An antibody Fv against an RNA-binding S4 domain

This site asks a binder to handle charge and grease together. It is mostly loop, with basic and acidic side chains lying beside aromatic rings and prolines, and any charge that gives up its water needs a partner in return. The target is an RNA-binding S4 domain-containing protein from Thermodesulfobacteriota. All structures and binding effects here are computed, not measured.

Target sequence: MTEQAVRSAVIHTPFIELDKLLKRENLAATGGEAGLLIAAGLVRVNGEIERRKRRKLYPGDRVATGEKRLEVVTVLQE

Starting Fv: VH: QVQLQQSGPELEKPGASVKISCKASGYTFTSYDMNWVKQSHGKSLEWIGLILPPDGRTSYNQKFRGKATLTVDKSSSTAYMDLLSLTSEDSAVYFCARMSAYETYFDYWGSGTPVTVSS VL: DIELTQSPAIMSASPGEKVTMTCSASSSVDTIHWYQQKSGTSPKRWIYDTSNLASGVPGRFSGSGSGNSYSLTISSVEAEDDATYYCQQFGDGPITFGSGTKVEIK

A model of the two together, with the target as the first chain:
Amino acid sequence: MTEQAVRSAVIHTPFIELDKLLKRENLAATGGEAGLLIAAGLVRVNGEIERRKRRKLYPGDRVATGEKRLEVVTVLQE
Amino acid sequence: QVQLQQSGPELEKPGASVKISCKASGYTFTSYDMNWVKQSHGKSLEWIGLILPPDGRTSYNQKFRGKATLTVDKSSSTAYMDLLSLTSEDSAVYFCARMSAYETYFDYWGSGTPVTVSS
Amino acid sequence: DIELTQSPAIMSASPGEKVTMTCSASSSVDTIHWYQQKSGTSPKRWIYDTSNLASGVPGRFSGSGSGNSYSLTISSVEAEDDATYYCQQFGDGPITFGSGTKVEIK
Repeated sequence: MTEQAVRSAVIHTPFIELDKLLKRENLAATGGEAGLLIAAGLVRVNGEIERRKRRKLYPGDRVATGEKRLEVVTVLQE
Repeated sequence: QVQLQQSGPELEKPGASVKISCKASGYTFTSYDMNWVKQSHGKSLEWIGLILPPDGRTSYNQKFRGKATLTVDKSSSTAYMDLLSLTSEDSAVYFCARMSAYETYFDYWGSGTPVTVSS
Repeated sequence: DIELTQSPAIMSASPGEKVTMTCSASSSVDTIHWYQQKSGTSPKRWIYDTSNLASGVPGRFSGSGSGNSYSLTISSVEAEDDATYYCQQFGDGPITFGSGTKVEIK
């Protein structure tokens, strides 16, 4: 019924690694916790389960875990 | 197995444009990002930008915005870079280089395309 | 942009000598990668994530460092190590490369 808002995650690099994004966006308290969530299959990238913590995310990619949803955006407009 | 075969040397005049190609083989073209790197005078390496072959999304080094345009042709597994409004400062060797979805280093590099801008 | 400064710019070594070169970053970075480039050829992956040797890289090579300071060491150089070595970062802004260290083997 109620649609979850997609939060923007701003990056200043061409891409960011998945575990670092989760930690920086406070979806995990530590890098270790982020790694555990990812390995457990609790994180999706563009709708697919991602199990590798070093997965690169580019502007326009979407990340979901539980009810939380992010879209990666850049300050460097193309 | 993995090959990035680049187009041959270019000799151009100031103000011209050039399009260089990077044909990929030996791997799934759409599974890796494609990057371009400038090497001036056989020394300095500068990252130009990247392109994602599945959907054509790009990211540019601000220094090269307006100078370089990156495209791909998925049907031929070929990446292209257009260099616009050439000056002598664009004379360099240009490499394509790929990076996997899980690494932050370039695992394979193209053979390089020399571009010489004379006047 | 993060600037990577490599030292020395050029060095000579005799076979069997230990060689160490440095890569200094203008801001702290999490990791550094290294490439080997022989004259007239394309760069090759060499050391990734600071200390991991790429496939086919001889065991005499090692990488270390953290923060702003990283190094590449060759424990006992061989003639085939004659090349230029570049460091690379991905930490902030665009991807950048070091200025290079040219190793000449006598």

Numbering is sequential along each chain. Binder residues are marked HC (heavy chain) or LC (light chain), and unmarked residues are the target's. Each design modifies the current lead, initially the starting Fv.

LC I95W swaps a CDR-L3 isoleucine that rests against Phe15. The design is predicted to bind much worse, and no reliable pose emerges. The indole may be too bulky for this space.

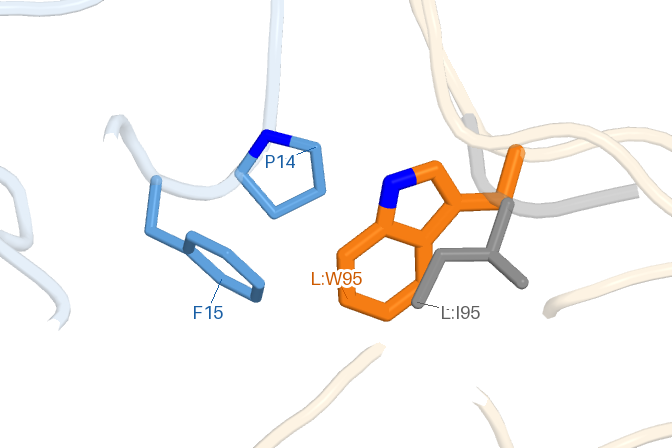
LC I95W near Pro14 and Phe15, with the old side chain gray, the new one orange and target residues blue. In every panel, a dashed line is a polar contact in that particular model; the text follows the consensus of the predictions, so the two can differ.

HC Y102F + LC G93D changes both CDR3 loops. HC Tyr102 hydrogen-bonds to Glu50 and lies against Glu50, Arg52 and Arg55, while LC Gly93 makes a backbone hydrogen bond with His12. Predicted binding is far worse, with no dependable pose. Either the missing hydroxyl or the lost glycine flexibility could be responsible.

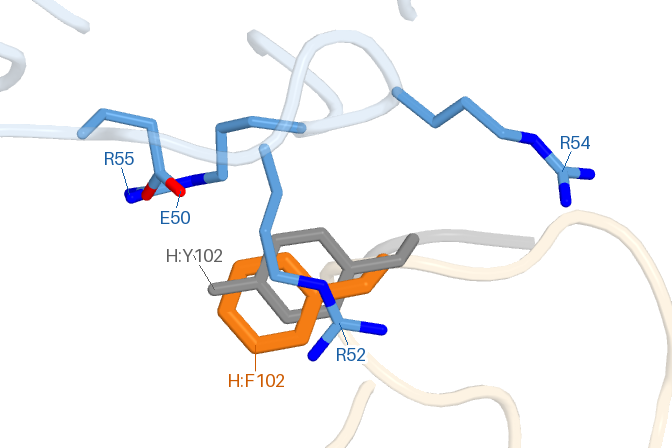
HC Y102F with Glu50, Arg52, Arg54 and Arg55.

In CDR-H2, HC R57T replaces an arginine that salt-bridges Asp61 and hydrogen-bonds to the Pro59 backbone. This design is predicted to bind much worse and cannot be placed with confidence. Threonine presumably lacks the reach and charge for those partners.

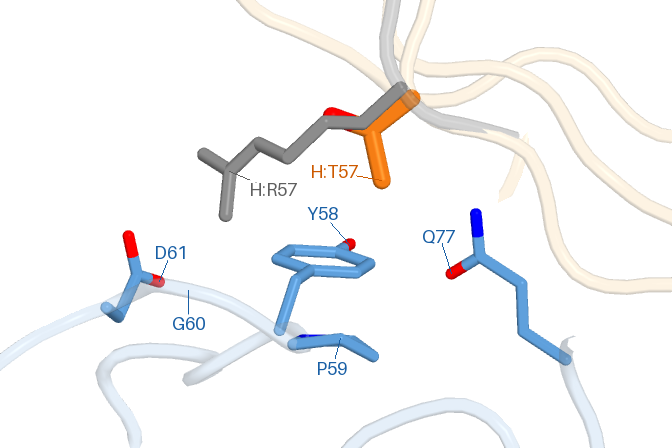
HC R57T beside Tyr58, Pro59, Gly60, Asp61 and Gln77.

HC D33S + LC D49E alters two acids. HC Asp33, in CDR-H1, pairs with Lys56 and both touches and hydrogen-bonds to Tyr58; LC Asp49, in CDR-L2, pairs with Arg54. The pair is predicted to bind far worse, leaving the pose uncertain. One swap removes a charge and the other extends its reach, and their effects cannot be separated.

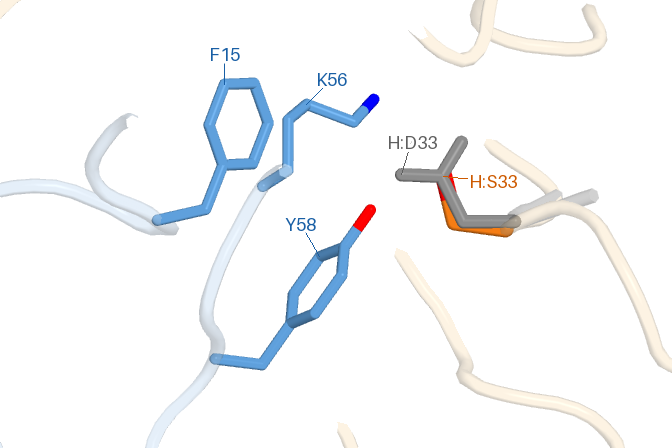
HC D33S overlaid on the earlier pose, with Phe15, Lys56 and Tyr58.

LC F90L + D92P stays within CDR-L3, where LC Phe90 covers Thr13, Pro14 and Phe15, and LC Asp92 grazes His12 and Thr13. Much worse binding is predicted. The leucine holds only Phe15 and the proline remains peripheral, though HC Tyr102 gains a hydrogen bond to Arg52. Reduced coverage or a stiffened loop could explain the loss.

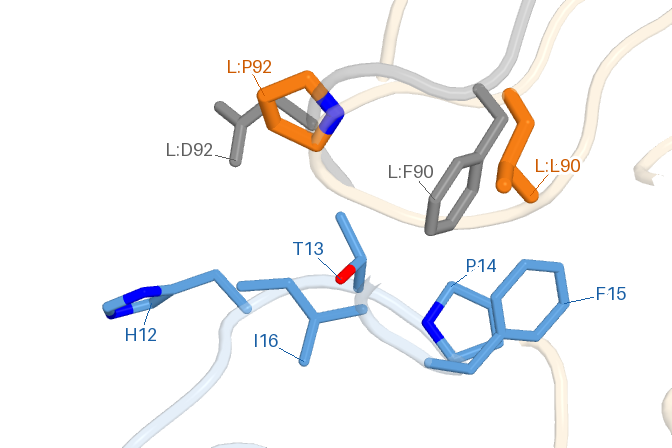
LC F90L + D92P alongside the stretch from His12 to Ile16.

HC D33N turns the acid that engages Lys56 and Tyr58 into an amide. On its own, this swap is predicted to bind far worse, and no convincing pose is found. Asparagine is nearly the same size, so the charge is probably what matters, which would also fit the serine design.

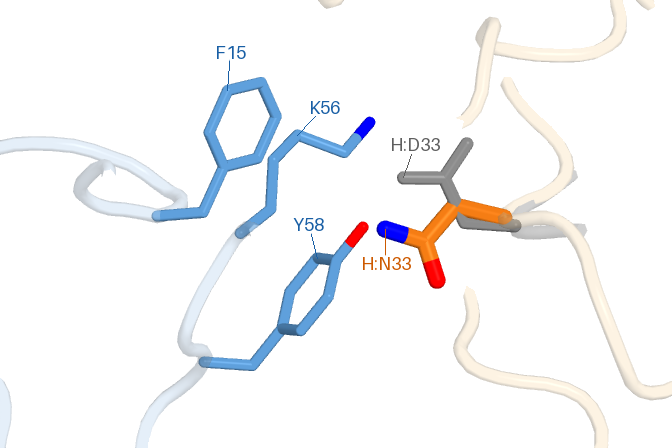
HC D33N superimposed on the earlier pose, near Phe15, Lys56 and Tyr58.

LC G91R adds a side chain where CDR-L3 only brushes Thr13. The design is predicted to bind better and becomes the current lead. The arginine reaches Glu17, and that new salt bridge seems to outweigh having the like-charged Lys20 nearby.

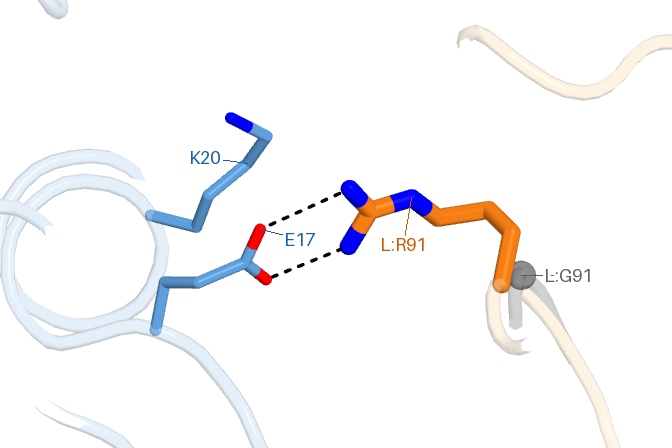
LC G91R with Glu17 and Lys20.

HC E103N changes a CDR-H3 glutamate whose backbone hydrogen-bonds to Lys56. The prediction is much worse binding. That bond survives, and LC Phe90 picks up Thr13 and Pro14, but Lys56 loses its salt bridge to HC Asp33 and its contact with HC Met99, and its bonding to HC Ala101 changes. The glutamate may help organize the loop around this lysine.

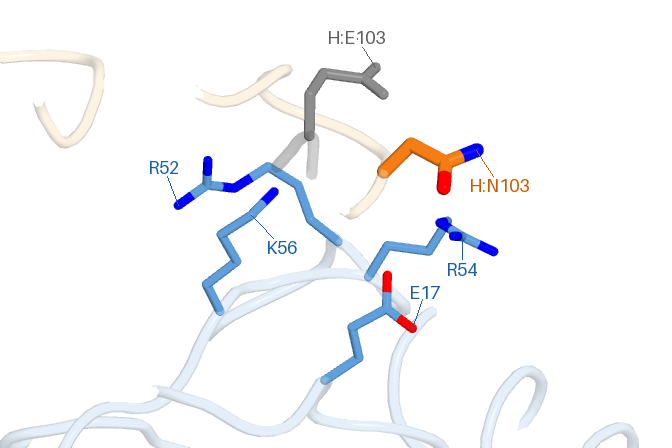
HC E103N among Glu17, Arg52, Arg54 and Lys56.

With HC Y102H, an imidazole replaces the ring that meets Glu50, Arg52 and Arg55. It is predicted to bind far worse. Those contacts give way to a backbone hydrogen bond to Arg54, and HC Met99 leaves Lys56. Histidine apparently cannot reproduce tyrosine's broad face and distant hydroxyl.

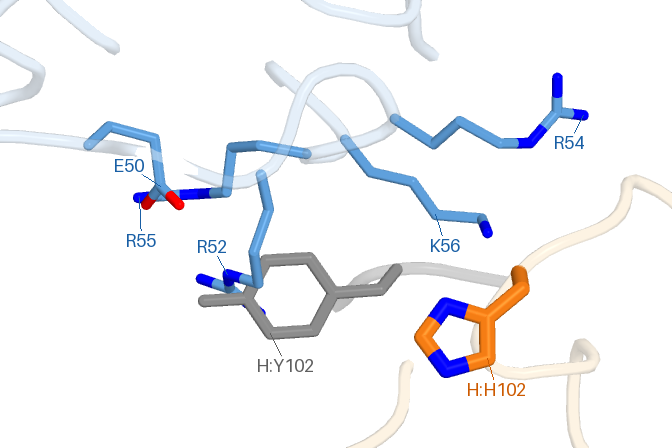
HC Y102H with Glu50, Arg52, Arg54, Arg55 and Lys56.

HC D33N + Y102A combines swaps at the partner of Lys56 and Tyr58 and the partner of Glu50, Arg52 and Arg55. Predicted binding is much worse. The Fv docks differently, with the asparagine against Leu36 and hydrogen-bonded to its backbone, and the alanine making no lasting contact. Too little may remain to specify the original site.

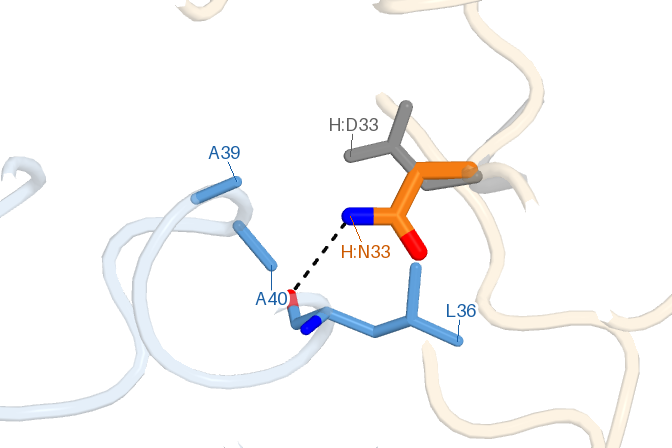
HC D33N near Leu36, Ala39 and Ala40, with the old binder laid onto the new pose.

HC E103S + LC F90L changes the glutamate backbone-bonded to Lys56 and the phenylalanine that, in the current lead, contacts Phe15. This combination is predicted to bind worse. The serine keeps the backbone bond and adds a hydrogen bond to Arg54, while the leucine spans Thr13, Pro14 and Phe15, so leucine can cover this patch. The likelier cost lies elsewhere: Lys56 loses its bonds to HC Asp33 and HC Ala101, and Glu50 its bond to HC Tyr102.

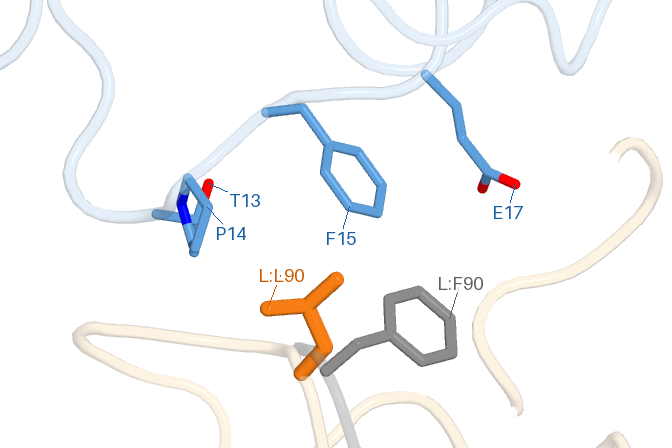
LC F90L beside Thr13, Pro14, Phe15 and Glu17.

HC S59D + Y102G swaps a CDR-H2 serine that skims Pro14 and the tyrosine set against Glu50, Arg52 and Arg55. Worse binding is predicted. The pose shifts and both new residues make only glancing contact. HC Ala101 moves against Arg55, but the bridge from LC Arg91 to Glu17 breaks. That repacking may partly offset losing the ring, though the aspartate's share is unknown.

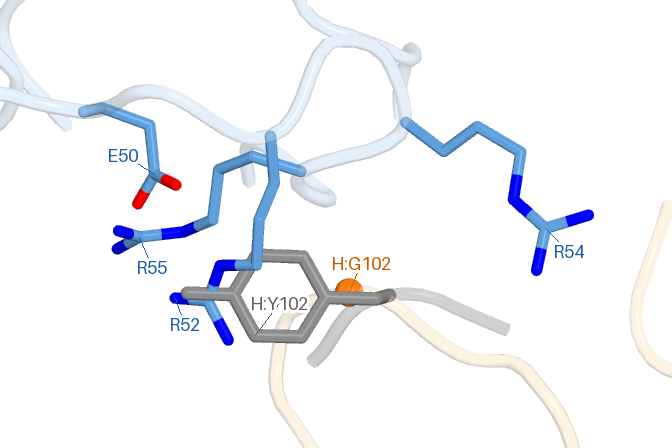
HC Y102G with Glu50, Arg52, Arg54 and Arg55.

LC D30S + I95L replaces a CDR-L1 aspartate at the fringe of Lys20 and the isoleucine against Phe15. Predicted to bind better, it takes over as the current lead, retaining LC G91R. Neither new residue holds a steady target contact. HC Arg57 gains Gly60 and LC Phe90 gains Pro14, while HC Trp47 leaves Pro14 and HC Met99 leaves Phe15 and Lys56. These contacts do not explain the gain, and neither swap can be credited alone.

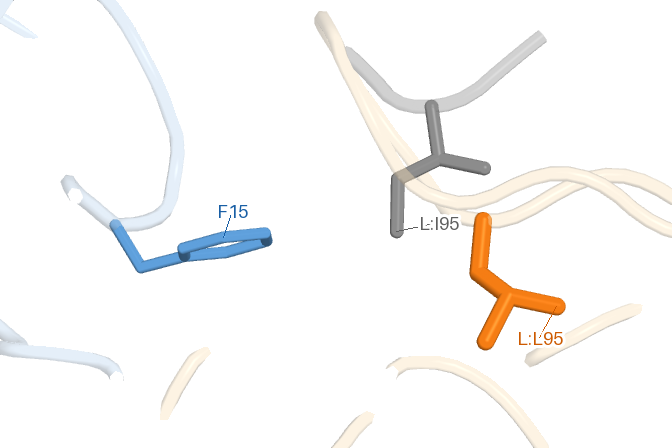
LC I95L near Phe15.

LC D49N + D92W changes the salt-bridge partner of Arg54 and an aspartate lightly touching Thr13 and Pro14. The design is predicted to bind far worse. The tryptophan settles against His12 and Thr13, but the asparagine disengages, and Lys56 loses its bonds to HC Asp33 and HC Ala101. The added nonpolar contact probably cannot repay those polar losses.

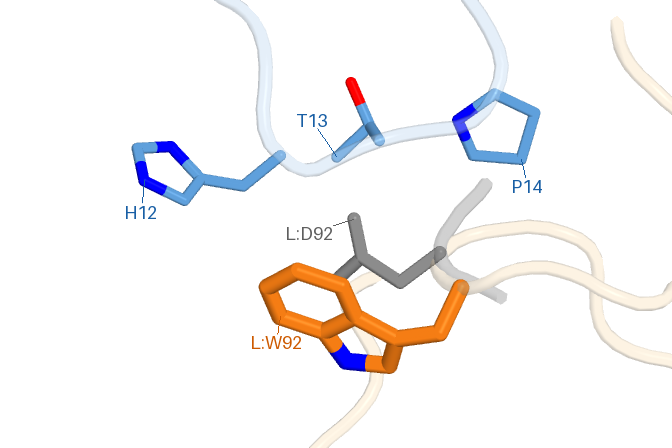
LC D92W with His12, Thr13 and Pro14.

HC L50Y + LC R91Y swaps a CDR-H2 leucine lying on Tyr58 and the arginine, which in this lead merely grazes Thr13 and Pro14. Binding is predicted to be worse. HC Tyr50 keeps Tyr58 and adds contact with Pro14, including a hydrogen bond to its backbone, while LC Tyr91 finds no stable partner. The contacts offer no clear reason for the decline.

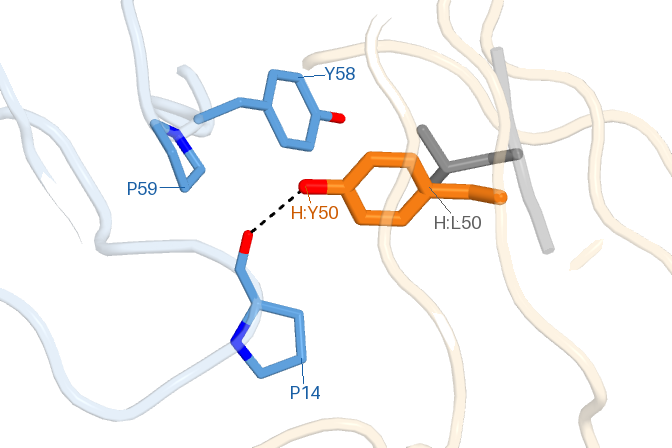
HC L50Y with Pro14, Tyr58 and Pro59.

HC R57T is now made in a background where the arginine touches Gly60 as well as Pro59 and Asp61. It is again predicted to bind much worse, without a trustworthy pose. The light-chain swaps apparently do not relieve the need for this arginine.

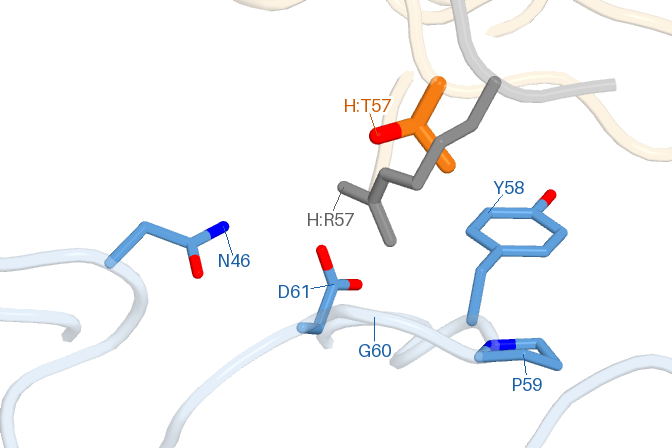
HC R57T amid Asn46, Tyr58, Pro59, Gly60 and Asp61.

The best design overall carries LC D30S + G91R + I95L. It is predicted to bind much better than the starting Fv, with a confidently modelled interface.

Final Fv: VH: QVQLQQSGPELEKPGASVKISCKASGYTFTSYDMNWVKQSHGKSLEWIGLILPPDGRTSYNQKFRGKATLTVDKSSSTAYMDLLSLTSEDSAVYFCARMSAYETYFDYWGSGTPVTVSS VL: DIELTQSPAIMSASPGEKVTMTCSASSSVSTIHWYQQKSGTSPKRWIYDTSNLASGVPGRFSGSGSGNSYSLTISSVEAEDDATYYCQQFRDGPLTFGSGTKVEIK

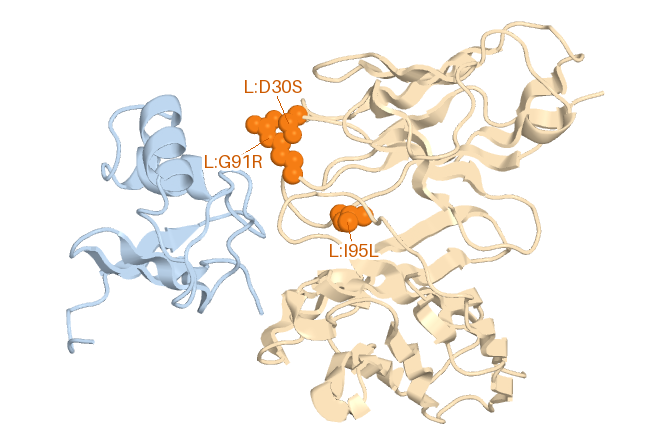
The final complex, with the target pale blue, the binder pale orange and side chains changed from the start as orange spheres.

The predictions favor keeping the polar core intact. Lys56 wants an acid at HC Asp33 and backbone hydrogen bonds from HC Ser100, Ala101 and Glu103. Asp61 and Pro59 want the long, positive HC Arg57, and the Glu50, Arg52 and Arg55 patch prefers the ring and hydroxyl of HC Tyr102. In the final model, Arg54 pairs with both LC Asp49 and HC Glu103, Tyr58 sits against HC Leu50 and Leu52, and Phe15 is covered by LC Phe90 and HC Thr104.

The predicted gains come from the light-chain rim, with arginine at LC 91, although its bridge to Glu17 does not persist, and serine at LC 30 together with leucine at LC 95. The models argue against neutralizing the core charges, trimming HC Tyr102 or putting tryptophan at LC 95 beside Phe15.